# Substitutions in a minibinder against SfmC

The target is the probable fimbrial chaperone SfmC from Escherichia coli.

Target sequence: AGGIALGATRIIYPADAKQTAVWIRNSHTNERFLVNSWIENSSGVKEKSFIITPPLFVSEPKSENTLRIIYTGPPLAADRESLFWMNVKTIPSVDKNALNGRNVLQLAILSRMKLFLRPIQLQELPAEAPDTLKFSRSGNYINVHNPSPFYVTLVNLQVGSQKLGNAMAAPRVNSQIPLPSGVQGKLKFQTVNDYGSVTPVREVNLN

Starting binder: VRLRWKMKQELRLNLDEGEDFIIYFTVDGRRYRIEEKVEGFDPNEDLRAQTVDFVLAAVQREVPEVTGDDVED

The predicted pose of the binder on its target:
Amino acid sequence: AGGIALGATRIIYPADAKQTAVWIRNSHTNERFLVNSWIENSSGVKEKSFIITPPLFVSEPKSENTLRIIYTGPPLAADRESLFWMNVKTIPSVDKNALNGRNVLQLAILSRMKLFLRPIQLQELPAEAPDTLKFSRSGNYINVHNPSPFYVTLVNLQVGSQKLGNAMAAPRVNSQIPLPSGVQGKLKFQTVNDYGSVTPVREVNLN
Amino acid sequence: VRLRWKMKQELRLNLDEGEDFIIYFTVDGRRYRIEEKVEGFDPNEDLRAQTVDFVLAAVQREVPEVTGDDVED
Repeated sequence: AGGIALGATRIIYPADAKQTAVWIRNSHTNERFLVNSWIENSSGVKEKSFIITPPLFVSEPKSENTLRIIYTGPPLAADRESLFWMNVKTIPSVDKNALNGRNVLQLAILSRMKLFLRPIQLQELPAEAPDTLKFSRSGNYINVHNPSPFYVTLVNLQVGSQKLGNAMAAPRVNSQIPLPSGVQGKLKFQTVNDYGSVTPVREVNLN
Repeated sequence: VRLRWKMKQELRLNLDEGEDFIIYFTVDGRRYRIEEKVEGFDPNEDLRAQTVDFVLAAVQREVPEVTGDDVED
């Protein structure tokens, strides 16, 4: 057995970088995968200001390939991160004759990764951003104020005994997290850092 | 109706984004495509078995008479 894996779960693109890279590794002994990659903006549309090379290739058994990501657009906000999404689709590359006339199934996996275009002149540190968040309850919502210039990914959210879905606090704005009626208790959460690691549990009072 | 399938990918759950499955299958010459967001997986349990069950359930919603095996060589 074996499989195909990406070298990261999110990408940090320094705003002045000519390019950045992420590897993709095929640890399967015998199988080839067709790999197709592209970047979308927040509207779910392909983003013309990014180039991925190569956008389409065959990942050979026991190989590693480098995806290079190049920003070619105009300067974006200098005071906060801009968010994009990298998509990587993998499917086993099989001989067409092996599929002919058969009842068969192929599974393709589409992996989505956050791509943060990060200004270089920020005074704040990404690792400190989770500690800057301000939380409050308003009706059936948790308000999250993120004064930092970084997106903060929230995971393993729980209020009292009620588990909540993942969330992301956009930089320098308020965001809302749905909270079912009647739920009481402290908010517990963890974050995901630049390296894809889950940070220690944080606990805050909601009003 | 029996489907042959070789699951060749290792599933790695992205804690904050997850992954989508795109399922291509052919039954009696007719081609199908289903796209599903991966949901409800327990990362502490057998992910391969959960994937097989998830995919088969999606296929059976489209073609109820299908029975399928994940066949690995």

Structures and outcomes are computed rather than measured, with each effect inferred by comparing predicted interfaces.

## Round 1: Y24→I, F25→A, V27→T

On the binder's second strand, Y24 hydrogen-bonds to target K89 and rests against I91, F25 contacts target L105, and V27 grazes target N103.

The substitutions are predicted to be strongly deleterious and are dropped. No reliable binding arrangement emerges, perhaps because the smaller side chains cover less surface and isoleucine lacks tyrosine's hydroxyl.

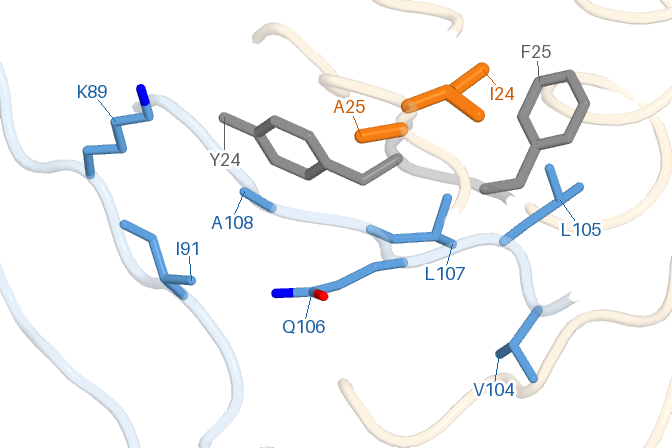
Y24→I and F25→A, with old side chains gray, new ones orange, and target residues including K89 and L105 blue. Here and below, any dashes link polar atoms that lie close in one sampled model; the discussion ignores those that don't recur across predictions.

## Round 2: R2→Y, D16→Q, E17→Y, D28→T

In a binder loop, D16 forms salt bridges with target R10 and K114, and E17 with K114. Binder R2 brushes target N103, to which the D28 backbone hydrogen-bonds.

This set is expected to hurt greatly and is discarded. The binder's placement becomes uncertain, plausibly because the loop loses the acids that complement a basic patch.

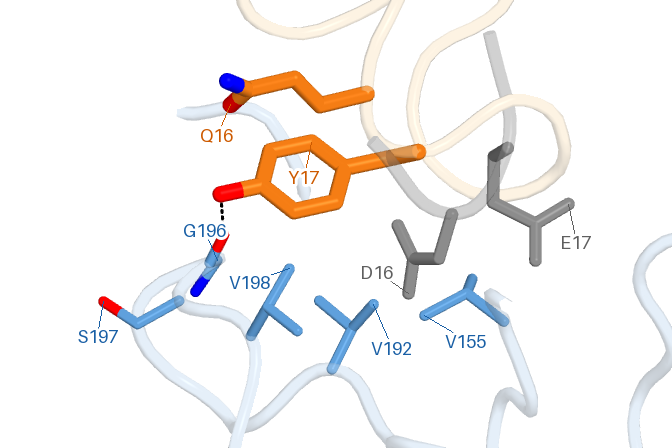
E17→Y and D16→Q with target V155, V192 and V198, the old binder overlaid on the new pose.

## Round 3: R12→W, E17→D, Y24→K, T26→V

Binder R12 grazes target A5, and E17 lies against target W85 and K114. Binder Y24 and T26 pair through their backbones with target Q106 and V104.

The predicted effect is strongly deleterious, so the starting binder stays. The new contacts cannot be trusted, but lysine at binder position 24 might repel target K89.

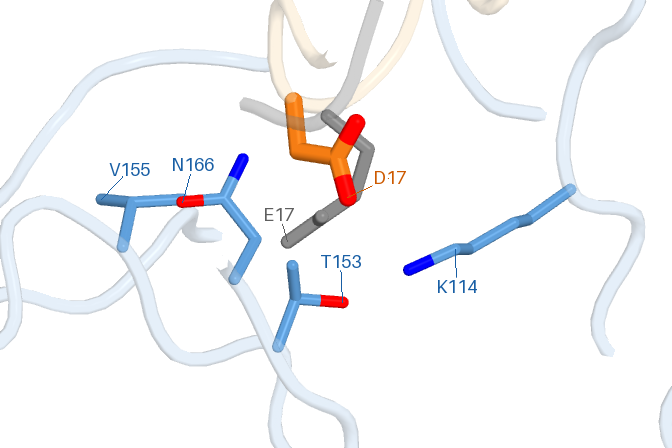
E17→D with target K114 and T153, the old binder overlaid on the new pose.

## Round 4: D16→Y, F21→W, Y24→V, T26→M

Binder D16 engages the basic patch. Along the second strand, F21 contacts target L107 and I109, Y24 reaches target K89, and T26 pairs with target V104.

Expected to hurt severely, these substitutions are set aside. No dependable complex results; lost salt bridges or crowding by tryptophan could contribute.

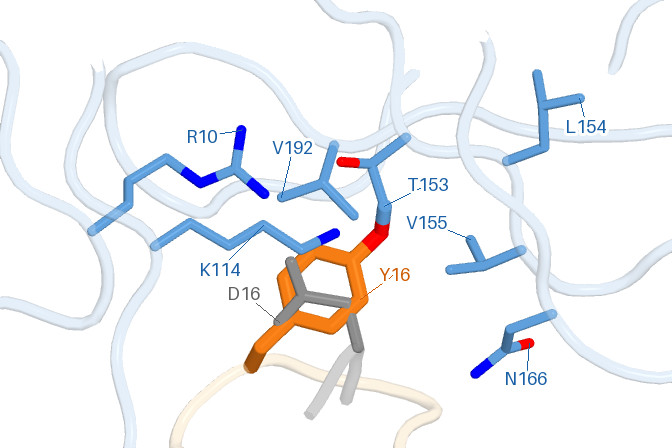
D16→Y beside target R10, K114 and T153.

## Round 5: R2→N, L3→N, Y24→W, D28→H

On the binder's first strand, L3 sits against target N103, V104 and L105. Binder R2 and D28 also meet N103, while Y24 bonds to target K89.

The combination is predicted to be highly deleterious and is rejected. Docking is uncertain, possibly because polar asparagine suits leucine's largely hydrophobic site poorly, or because tryptophan cannot stand in for tyrosine.

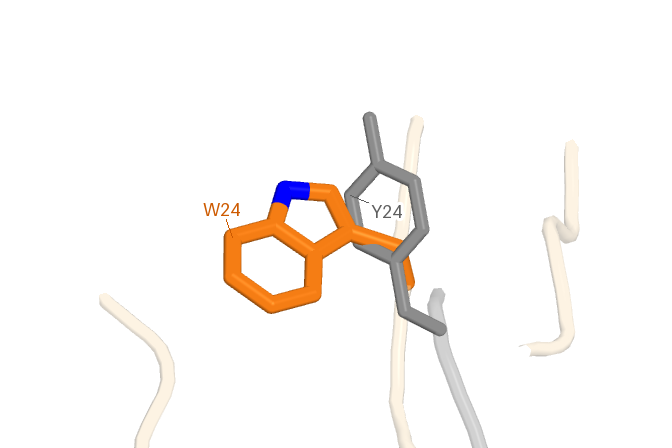
Y24→W, with the old binder overlaid on the new pose and no target residue near enough to draw.

## Round 6: R2→H, K8→R, D16→Q, D28→H

Binder loop residue K8 forms a salt bridge with target E31 and touches F33 and P92. Binder D16 faces the basic patch, and R2 and D28 adjoin target N103.

These changes are expected to hurt greatly and are not kept. Again the binder has no reliable placement. Every set so far replaces binder D16 or Y24, suggesting that both matter, although neither is tested alone.

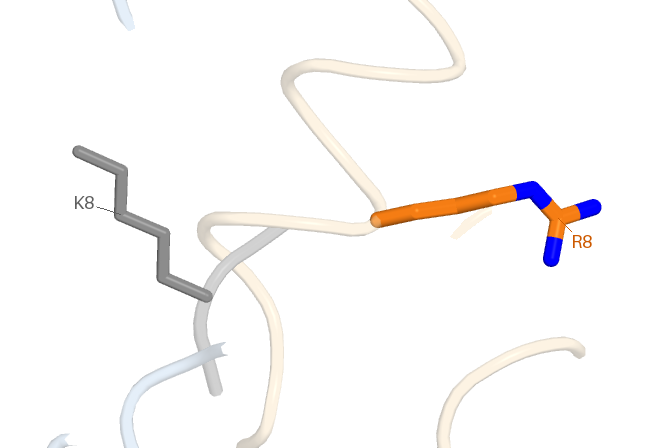
K8→R, with the old binder overlaid on the new pose and no target residue within drawing range.

## Round 7: R2→K, G18→E, E19→Y

At the start of the binder's second strand, G18 only skims target R112, while E19 touches target I109 and hydrogen-bonds to S111. Binder R2 brushes target N103.

The set is predicted to be strongly beneficial and gives the new working design. Binder E18 rests against target W85 and forms both a salt bridge and a backbone hydrogen bond with R112. Binder Y19 contacts S111 without the hydrogen bond, and K2 remains peripheral. Nearby, binder L15 gains target V155 and D16 gains target T9, although E17 loses its packing against W85 and K114. Extended strand pairing with complementary charge is a likely explanation, though no substitution is isolated.

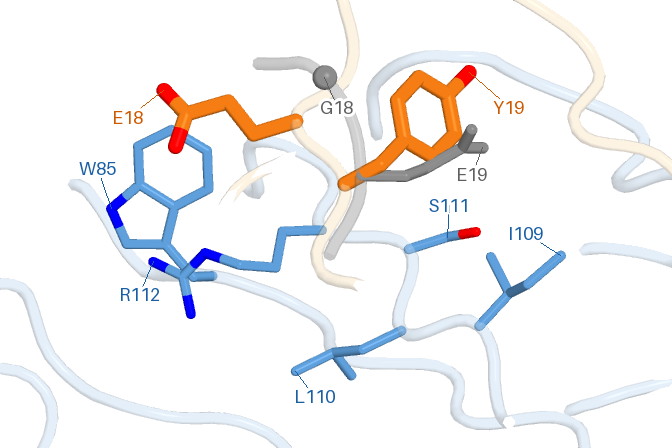
E19→Y and G18→E beside target W85, S111 and R112.

## Round 8: E10→D, E17→I, D20→Y, E72→V

Binder E17 now touches target T9 and M113, and D20 pairs with target L110. Binder E10 and E72 make no lasting contact.

Together the substitutions are expected to help slightly and are carried forward. Binder I17 adds target S111, Y20 adds target R112, and D10 grazes target A1 and G2; V72 stays off the interface. Isoleucine may suit the neighboring methionine, and a tyrosine ring can lie along an arginine.

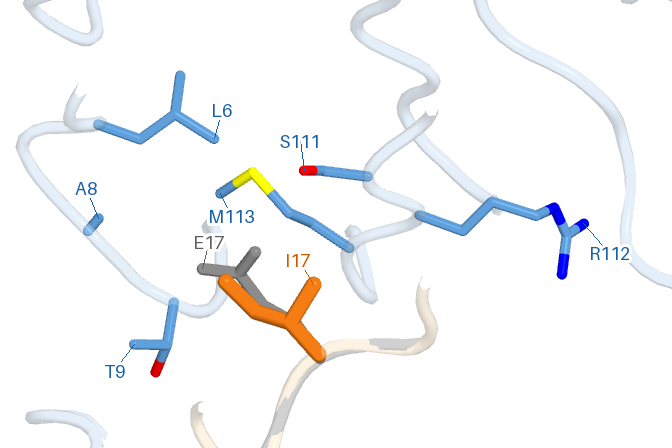
E17→I near target T9, S111 and M113.

## Round 9: K2→R, K8→E, D10→E, E35→Q

Binder K8 holds its salt bridge to target E31. The others touch lightly: K2 at target N103, D10 at A1 and G2, and E35 at L110.

The predicted effect is neutral, leaving the working design unchanged. Binder E8 places like charge beside target E31, and binder E18 loses its salt bridge, while E10 settles against target A1 and G2. The effects may cancel, or these charge pairs may contribute little.

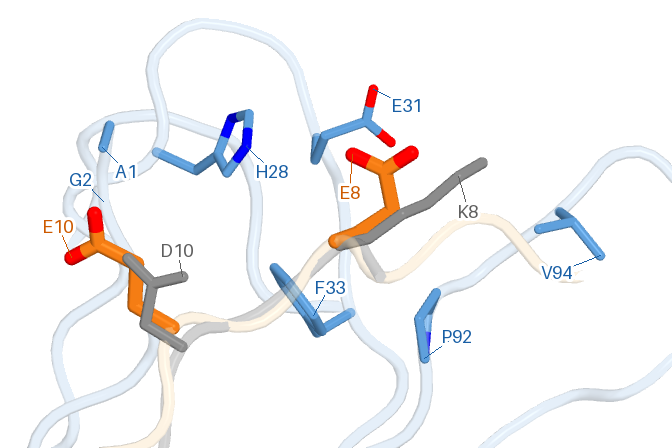
K8→E and D10→E with target A1, G2 and E31.

## Round 10: L3→H, K8→T, D28→S

Binder L3 contacts target N103 and L105, K8 meets target H28, E31 and P92, and the D28 backbone bonds to N103.

This variant is expected to hurt and is discarded. Binder H3 loses target L105, T8 loses the salt bridge and P92, and S28 makes no steady contact. Binder W5 also leaves target L107. Since round 9 tolerates charge reversal at position 8, poorer hydrophobic packing along the first strand seems a likelier cause than lost charge.

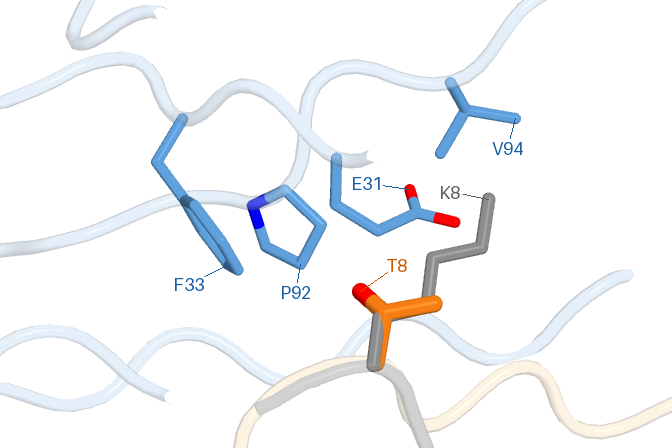
K8→T near target E31, F33 and P92.

## Round 11: K2→R, L15→P, I17→E, E18→G

Binder L15 lies against target V155 and V198, I17 against T9, S111 and M113, and E18 against W85 and R112. Binder K2 skims target N103.

The predicted effect is probably deleterious, and the working design stands. Binder G18 retains backbone pairing but loses the side-chain contacts, E17 keeps only target T9, and P15 touches its neighbors lightly. Thinner packing around this loop may be responsible.

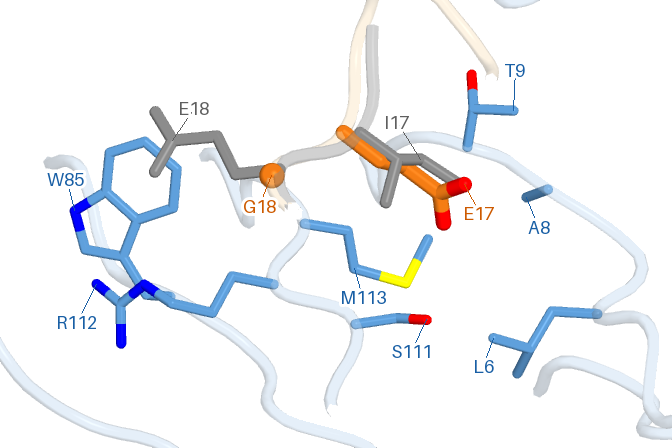
I17→E and E18→G with target T9, W85, R112 and M113.

## Round 12: K8→N, L15→P, E36→T

Binder K8 pairs its charge with target E31, L15 contacts target V155 and V198, and E36 has no stable target partner.

The set is predicted to be neutral and is not adopted. Binder N8 hydrogen-bonds to E31, while P15 loses the valines but keeps a backbone bond to target N166. A new salt bridge from binder K6 to E31 may compensate. Proline alone thus seems unlikely to explain round 11.

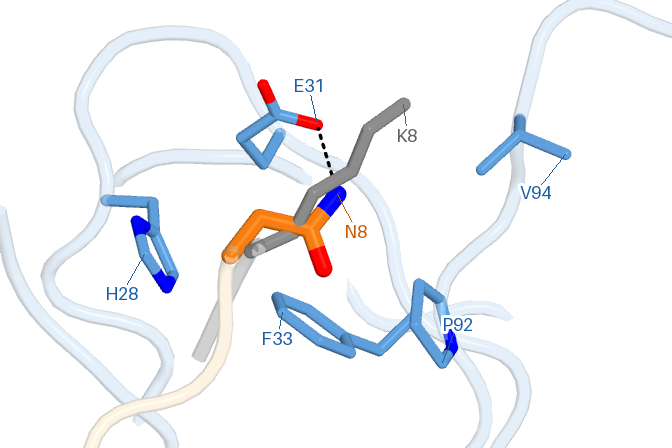
K8→N beside target H28, E31 and P92.

## Round 13: K8→N, E35→Q, E45→G, D69→L

Binder K8 contacts target H28, E31 and P92, and E35 grazes target L110. Binder E45 and D69 lack steady target contacts.

These substitutions are expected to help slightly and enter the working design. Binder N8 trades the salt bridge for a hydrogen bond to E31, L69 brushes target L105, and Q35 and G45 add no contacts. Elsewhere, binder V1 gains target N103, and D10 bonds to the target G2 backbone. K8→N also appears in a neutral set, and the contacts single out no cause.

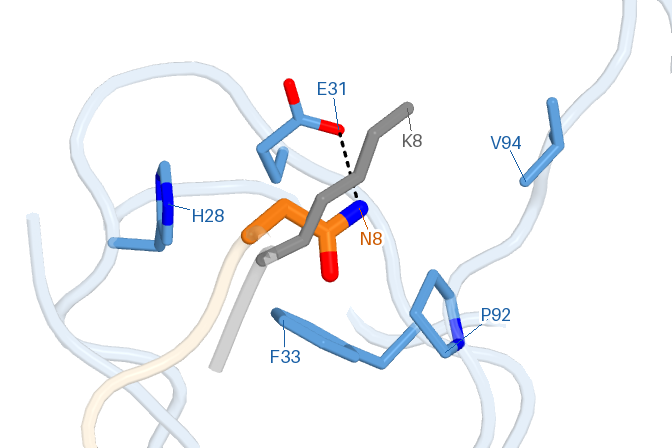
K8→N with target H28, E31 and F33.

## Round 14: D10→W, T26→V, D28→N

Binder D10 bonds to target G2, T26 pairs with target V104 and touches R102, and the D28 backbone bonds to target R102 and N103.

The prediction is neutral, so the working design is retained. Binder V26 keeps its pairing and adds packing against target L99 and V104, whereas W10 loses G2 and N28 loses R102. Added hydrophobic contact may offset the lost hydrogen bonds.

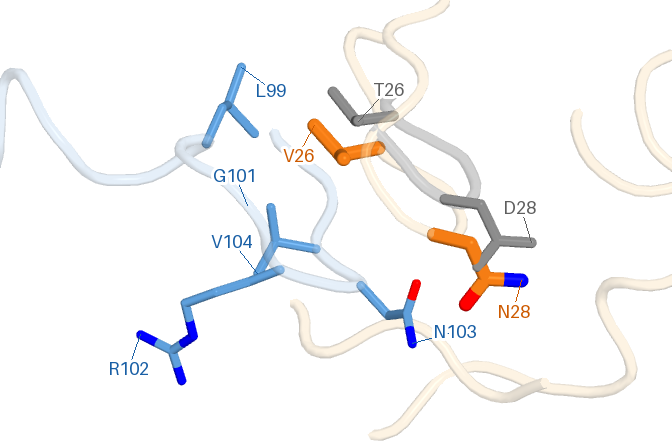
T26→V and D28→N near target L99, R102, N103 and V104.

## The resulting design and what SfmC favors

The best design combines rounds 7, 8 and 13, and its predicted interface is far better than the starting one.

Final binder: VKLRWKMNQDLRLNLDIEYYFIIYFTVDGRRYRIQEKVEGFDPNGDLRAQTVDFVLAAVQREVPEVTGLDVVD

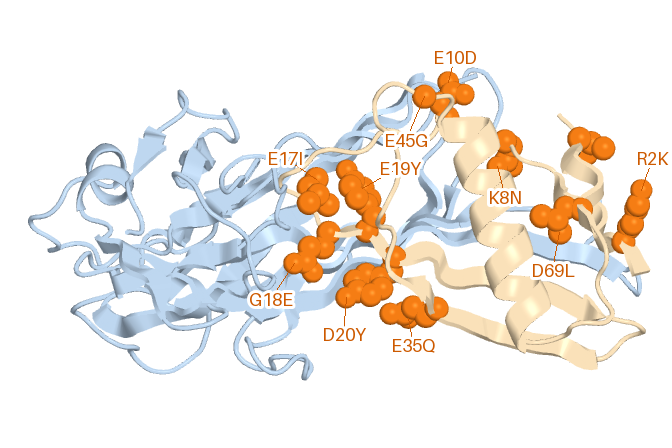
The final complex, with the target pale blue, the binder pale orange, and side chains that differ from the start as orange spheres.

The predictions favor binder strands that pair with the target backbone from N103 to R112. Hydrophobic binder residues L3, W5, F21, I23 and F25 cover target L105, L107 and I109. Tyrosine at binder position 24 reaches target K89, and aspartate at 16 complements target R10 and K114.

As parts of combined changes, the predictions also favor isoleucine at binder position 17 beside target M113, glutamate at 18 beside target W85 and R112, and tyrosines at 19 and 20. Binder positions 8 and 10 appear tolerant. They disfavor sets that replace binder D16 or Y24 or make L3 polar, and probably those that strip packing from positions 17 and 18.